The target is the CRISPR type III-B/RAMP module-associated protein Cmr5, from Thermoanaerobacteraceae.

Target sequence: MSDRESIKTTANDRAKFAYECVKKVCENQDEEFRKNYKSYSKKLMAMIKINGFGATLAFMKGSFQKKGGKAYKELYNNIDTWLKLRSCPVSSFYNNAEGRDMVEKVLSLESDSYRVITKEVMEFINWIRRFAEGMIMDD

Starting minibinder sequence: SEEEERERVLDKYFDLIASLEELIIMSKRNGFDDLLKRVEKADDEAFAIPLLLAPDDEIEKVIEKYKKEYEKLDKEFEELIAQ

Modelled complex:
Amino acid sequence: MSDRESIKTTANDRAKFAYECVKKVCENQDEEFRKNYKSYSKKLMAMIKINGFGATLAFMKGSFQKKGGKAYKELYNNIDTWLKLRSCPVSSFYNNAEGRDMVEKVLSLESDSYRVITKEVMEFINWIRRFAEGMIMDD
Amino acid sequence: SEEEERERVLDKYFDLIASLEELIIMSKRNGFDDLLKRVEKADDEAFAIPLLLAPDDEIEKVIEKYKKEYEKLDKEFEELIAQ
């Protein structure tokens, strides 16, 4: 498979999974949950750029029990599940990383692996943001 | 079934979007800034369709239109690479 074909195949698998994640959110009857998920998905890319991926995960996890926490928990679980899937390019080293929880795994990574996983998550979150924008309606 | 038909249509749509995203990546890597802007515009326009609500035939019209656009943009990419 050529480099261009490999890039396209990964992009396709990433997009399909992100679509299914957002579709599940759309099927949830809690309007506040859907609106928060959409809003938070728009902020995550900037938070990762400004604060780093690990710090962003710690913030999300710390927010699970607070108002809006269901949406942060859903986004956190969406990212974790994507990183575990065989279709995800970094799944082999993510699944072998030390720690049981995503934030622990990410913080255990060596510099190069941390940088690669951050780029992958940025690509995935961008799909989540785009689908959330187009599929979750404001009112 | 209607659900199977919808899934087939969505698979074609995701194939198109993945093609556009791949071309965005390749245009960025090669520094083809004018081409990149045009691929990004096509990608944004193809993505604007409300997938949950749009009927299959409307999605297929978007697919057909932007597949033709993709083919033109990809040809331009290959011509730039060949320079």

All structures here were modeled, and the effects on binding were estimated from them without any experimental test.

The first step paired E22Q with P50Q, and predicted affinity fell sharply. In binder helix 1, Glu22 had rested against the target's Arg4, Ile7 and Lys8, forming a salt bridge with Arg4. Glutamine kept those neighbors but offered only a neutral hydrogen bond, while loop position 50 merely grazed the target before and after. The missing charge was a plausible cause, though the mutations were not separated. The starting design remained the template, the best design so far and the basis for the next step.

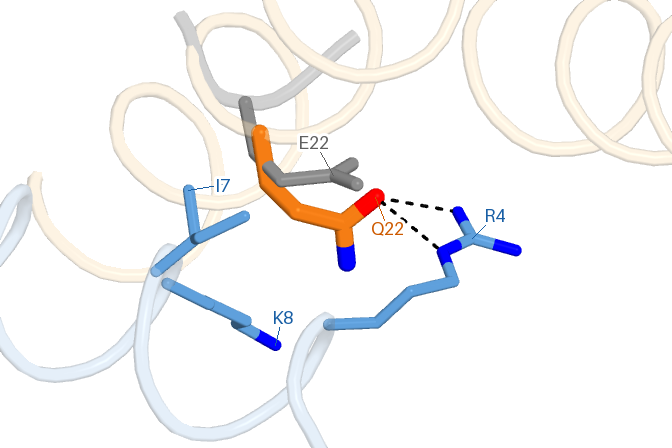
E22Q, with the old side chain in gray, the new one in orange, and target residues Arg4, Ile7 and Lys8 in blue. Only one of the repeated predictions is pictured each time, with dashes for its possible hydrogen bonds; the description keeps to bonds found in a majority of the models.

Next, I17V in helix 1 was predicted to be beneficial. Valine, one carbon smaller, leaned on the target's Trp127 just as isoleucine had. Nearby, binder residues Tyr13, Phe14 and Ala18 gained contacts with the target's Phe131, Ala15 and Lys8, respectively, although binder Phe47 lost touch with Phe131. The smaller side chain may have let the helix settle more comfortably. I17V joined the template.

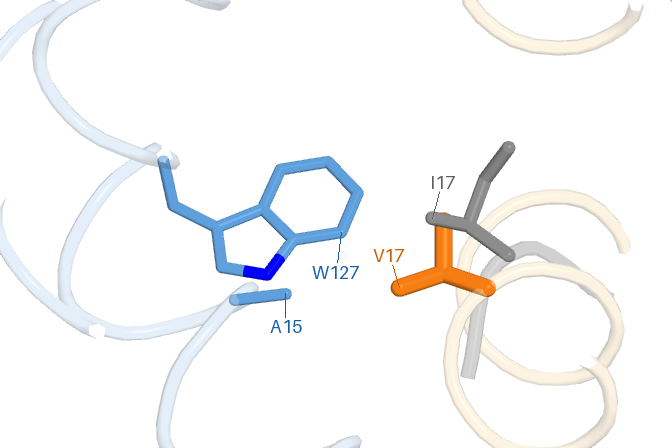
I17V beside target residues Ala15 and Trp127.

With F47M in helix 2, computed binding went down. The template's phenylalanine lay against the target's Trp127, and the flexible methionine reached Arg130 and Phe131 as well. However, the helix 1 contacts that had arrived with Val17 disappeared, so a local gain may have been paid for elsewhere. The template kept Phe47.

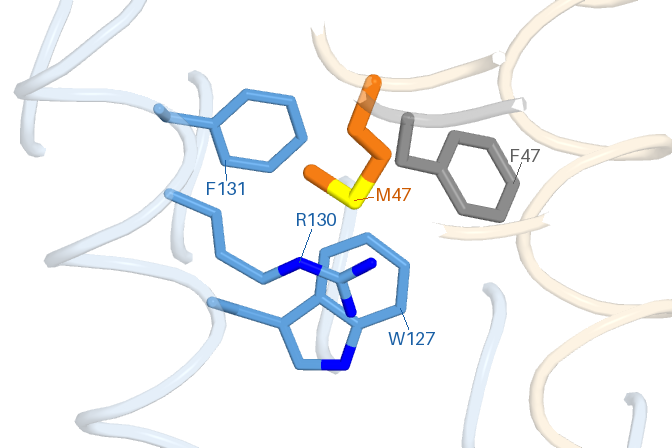
F47M with the target's Trp127, Arg130 and Phe131.

N30H, toward the end of helix 1, was predicted to be neutral. Neither asparagine nor histidine made a lasting contact with the target, which probably explained the indifference. The mutation was not retained.

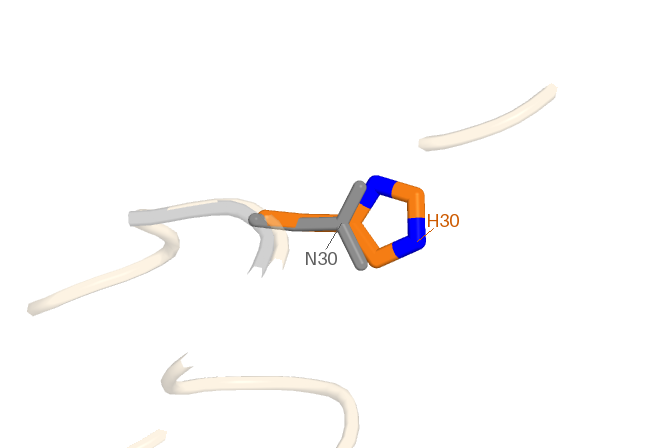
N30H, with no target residue close enough to be drawn.

Predicted affinity was far lower after A18I. The small alanine in helix 1 had nestled against the target's Lys8, Ala11 and Asn12. With isoleucine, the binder could not be placed reliably, leaving no new contacts to interpret. A bulky, branched side chain most likely did not fit where the helices approached so closely, and Ala18 stayed.

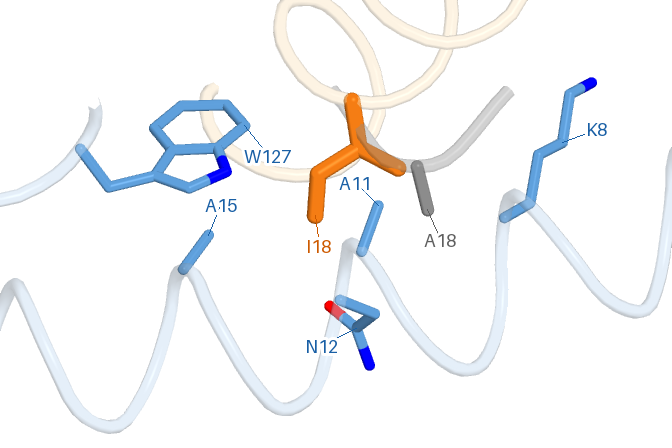
A18I among target residues Lys8, Ala11, Asn12, Ala15 and Trp127.

Back in helix 2, F47D was predicted to be deleterious. Aspartate gave up the contact with the target's Trp127 for a salt bridge and a backbone hydrogen bond to Arg130. Meanwhile, binder Glu21 switched its salt bridge from target Arg130 to Arg14. The new charge pairs apparently did not make up for the lost hydrophobic packing, and the template was unchanged.

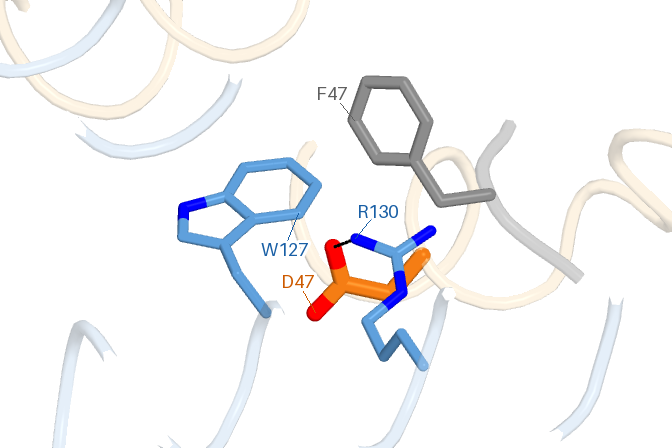
F47D next to the target's Trp127 and Arg130.

Y13L and M26K came together in helix 1, and computed binding went down steeply. Tyr13 had touched the target's Phe131, and Met26 had lain along its Arg4. The double mutant gave no trustworthy model of the complex and was discarded. Lysine may have been repelled by Arg4, or leucine may have replaced the aromatic ring poorly, but this step could not distinguish the two.

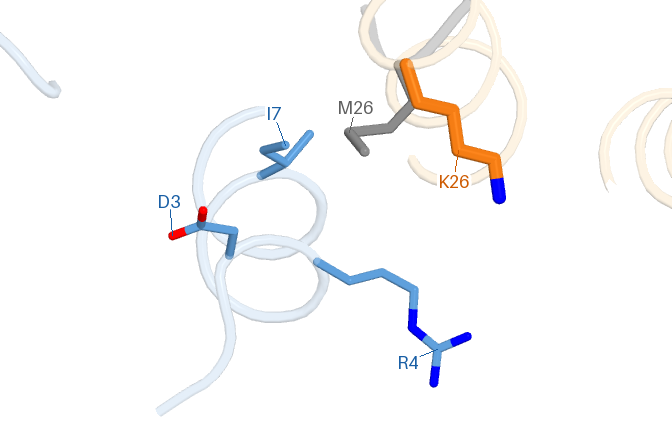
M26K near target residues Asp3, Arg4 and Ile7.

F14D was predicted to be strongly deleterious. From helix 1, Phe14 had spread across the target's Ala15, Lys16, Tyr19 and Phe131, with a backbone hydrogen bond to Asn12. No dependable binding arrangement emerged for aspartate. A short, charged group is costly to bury and presumably could not cover this largely nonpolar patch, so Phe14 remained.

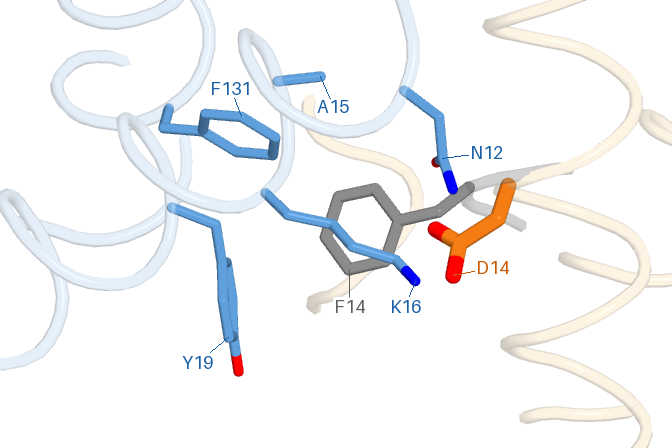
F14D with the target's Asn12, Ala15, Lys16, Tyr19 and Phe131.

When L23V was combined with D44T, predicted affinity fell. Position 23 in helix 1 only skimmed the target's Arg4 with either side chain. In helix 2, Asp44 had formed a salt bridge with target Arg130, whereas threonine found no stable partner. That loss may have mattered, but helix 1 contacts also shifted and neither mutation was tried alone. Both were dropped.

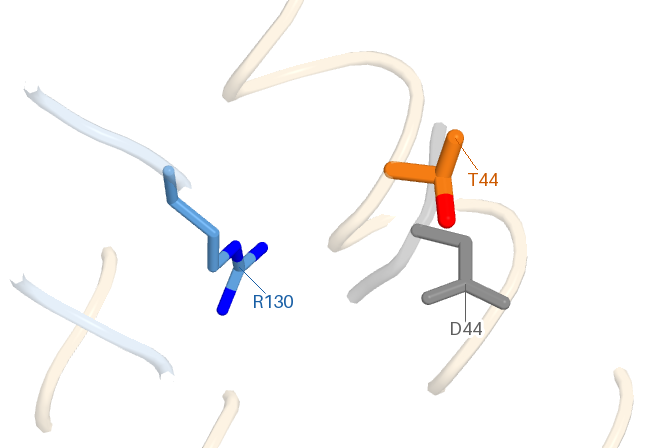
D44T beside target residue Arg130.

The following step combined E21H with F47M, and predicted affinity rose. In helix 1, Glu21 had formed a salt bridge with the target's Arg130, but also sat near the like charge of its Glu123. Histidine hydrogen-bonded to Glu123 instead and kept the contact with target Trp127. Met47 again reached Trp127, Arg130 and Phe131, at the expense of the same helix 1 contacts as before.

Because F47M alone had lowered computed binding on this same template, the gain pointed to His21, either by itself or in cooperation with methionine. Relieving a repulsion may have been worth more than keeping a salt bridge. Both mutations entered the template.

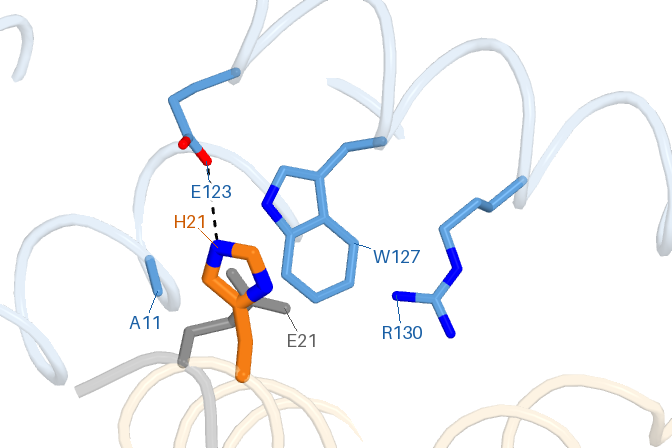
E21H among the target's Ala11, Glu123, Trp127 and Arg130.

Y70F in helix 3 left predicted affinity about the same. Removing the tyrosine hydroxyl erased a hydrogen bond to the target's Lys8. That bond seemed to contribute little, perhaps because water could satisfy the lysine equally well. The template retained Tyr70.

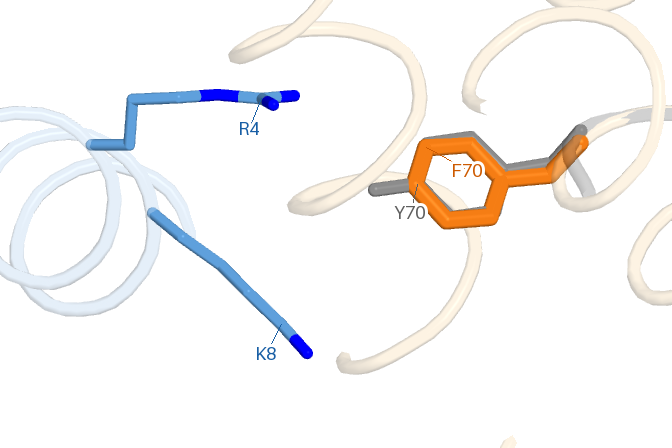
Y70F with target residues Arg4 and Lys8.

V17D sent computed binding far down. Aspartate still lay against the target's Trp127, as valine had, and binder Asp11 lost its salt bridge to target Lys16. Isoleucine, valine and aspartate all reached the same ring, so contact alone said little. The likely penalty was pulling a carboxylate out of water onto an aromatic surface. Val17 stayed.

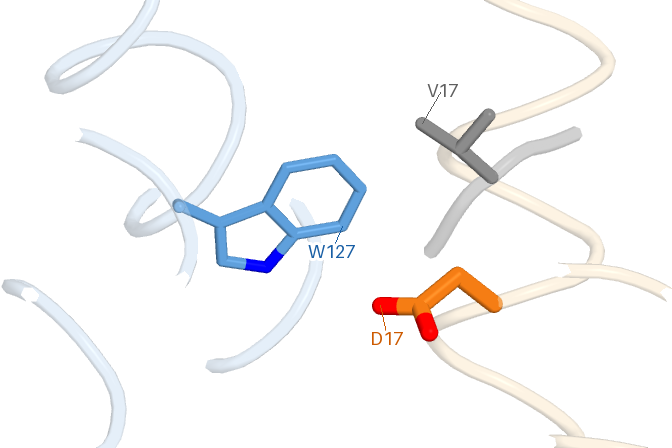
V17D beside the target's Trp127.

Together, D15H and F77E were predicted to be highly deleterious. Position 15 in helix 1 brushed the target's Asn12 in both forms. In helix 3, Phe77 had pressed against target Arg4, which glutamate scarcely reached despite its complementary charge. Losing that ring, or an acid near the target's Lys8, could have been responsible. Neither mutation was kept.

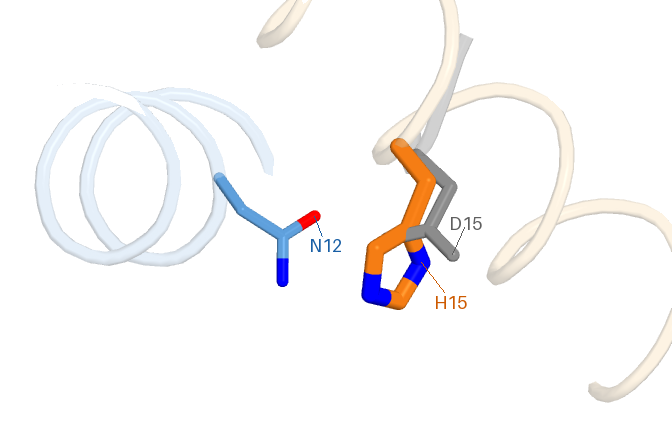
D15H next to target residue Asn12.

Predicted affinity was higher with Y13F and L53T. Either ring at helix 1 position 13 made only glancing contact with the target's Phe131, and loop position 53 had no persistent partner as leucine or threonine. The contacts did not explain the gain, and neither mutation could be credited alone. Both were carried into the template.

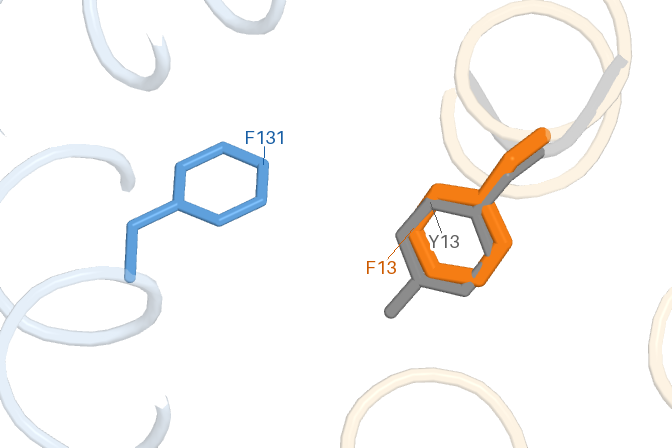
Y13F near the target's Phe131.

After E22D and D44T, predicted affinity fell a long way. Aspartate preserved the charge of Glu22 but, one carbon shorter, lost its hold on the target's Arg4, Ile7 and Lys8. Binder Asp15 and Ser19 also let go of Lys8, and Thr44 again lacked the bridge to target Arg130. The fall exceeded that of the earlier pair containing D44T, suggesting that reach mattered at position 22, although the templates differed. The pair was set aside.

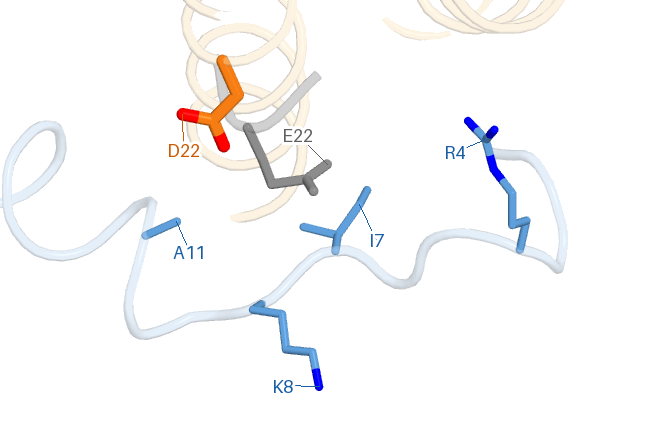
E22D with target residues Arg4, Ile7, Lys8 and Ala11.

Computed binding went down with M26W in helix 1. Methionine had contacted the target's Arg4, and tryptophan extended to Asp3 and Ile7 too, but binder Arg29 lost its salt bridge to Asp3. The large ring may have crowded out an interaction more useful than those it added. The template kept Met26.

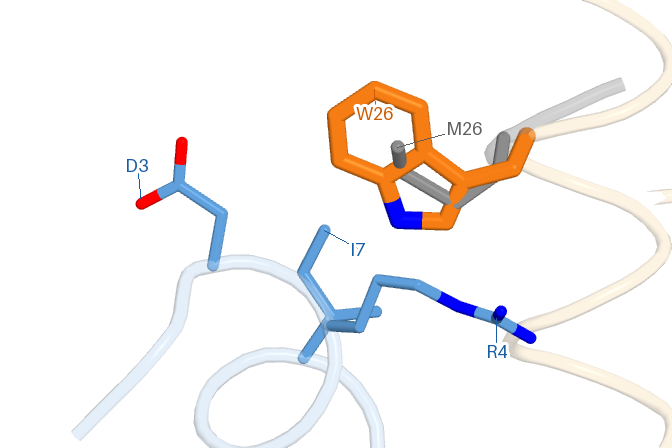
M26W beside the target's Asp3, Arg4 and Ile7.

M47V in helix 2 made predicted affinity much lower. Valine still met the target's Trp127 and Arg130 but no longer reached Phe131. That was probably not the whole cause, since Phe47 had fared well without that contact. Valine's short, branched shape may also have filled the site poorly and suited the helix less. Met47 stayed.

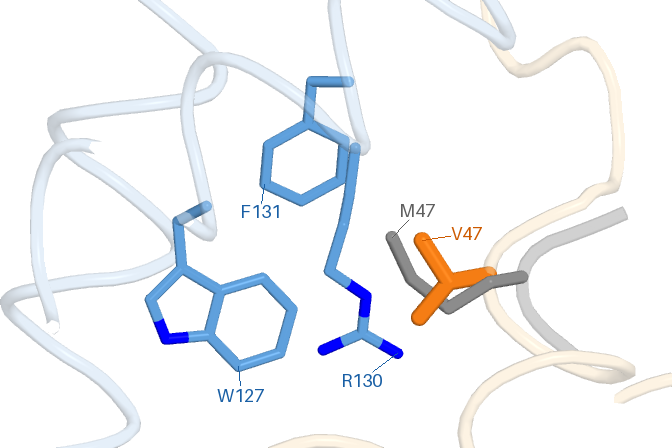
M47V with target residues Trp127, Arg130 and Phe131.

The best design overall carried Y13F, I17V, E21H, F47M and L53T. Its predicted affinity was far higher than that of the starting design, and its interface was modeled with confidence.

Final minibinder sequence: SEEEERERVLDKFFDLVASLHELIIMSKRNGFDDLLKRVEKADDEAMAIPLLTAPDDEIEKVIEKYKKEYEKLDKEFEELIAQ

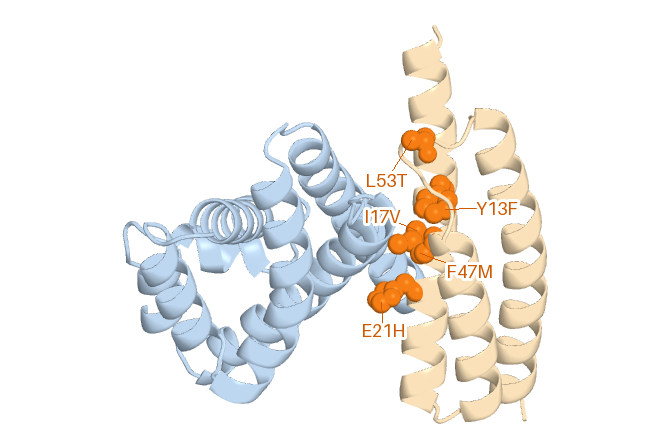
The whole final complex, with the target in pale blue, the binder in pale orange and the side chains that differ from the start as orange spheres.

Taken together, the predictions favored a binder whose first helix fitted closely against Cmr5. That meant an aromatic ring at binder position 14 against the target's Tyr19 and Phe131, a compact hydrophobic residue at 17 against Trp127, and a small alanine at 18. Histidine at 21, facing target Glu123, was favored together with methionine at 47 in helix 2. Position 47 did best with a sizable nonpolar side chain, and phenylalanine was preferred while Glu21 was present.

Around that center, the favored designs met the target's Arg4 with a long, acidic glutamate at binder position 22, supported by Met26 and Phe77. They also kept acids at 11, 15 and 44 for the target's Lys16, Lys8 and Arg130, and Arg29 for its Asp3, although much of that evidence was indirect or came from paired mutations. Phe13 and Thr53 helped as a pair for unclear reasons, while positions 30 and 70 tolerated the changes tried. The predictions argued against aspartate at 14, 17 or 47, added bulk at 18 or 26, a short side chain at 47, and probably any loss of length or charge at 22.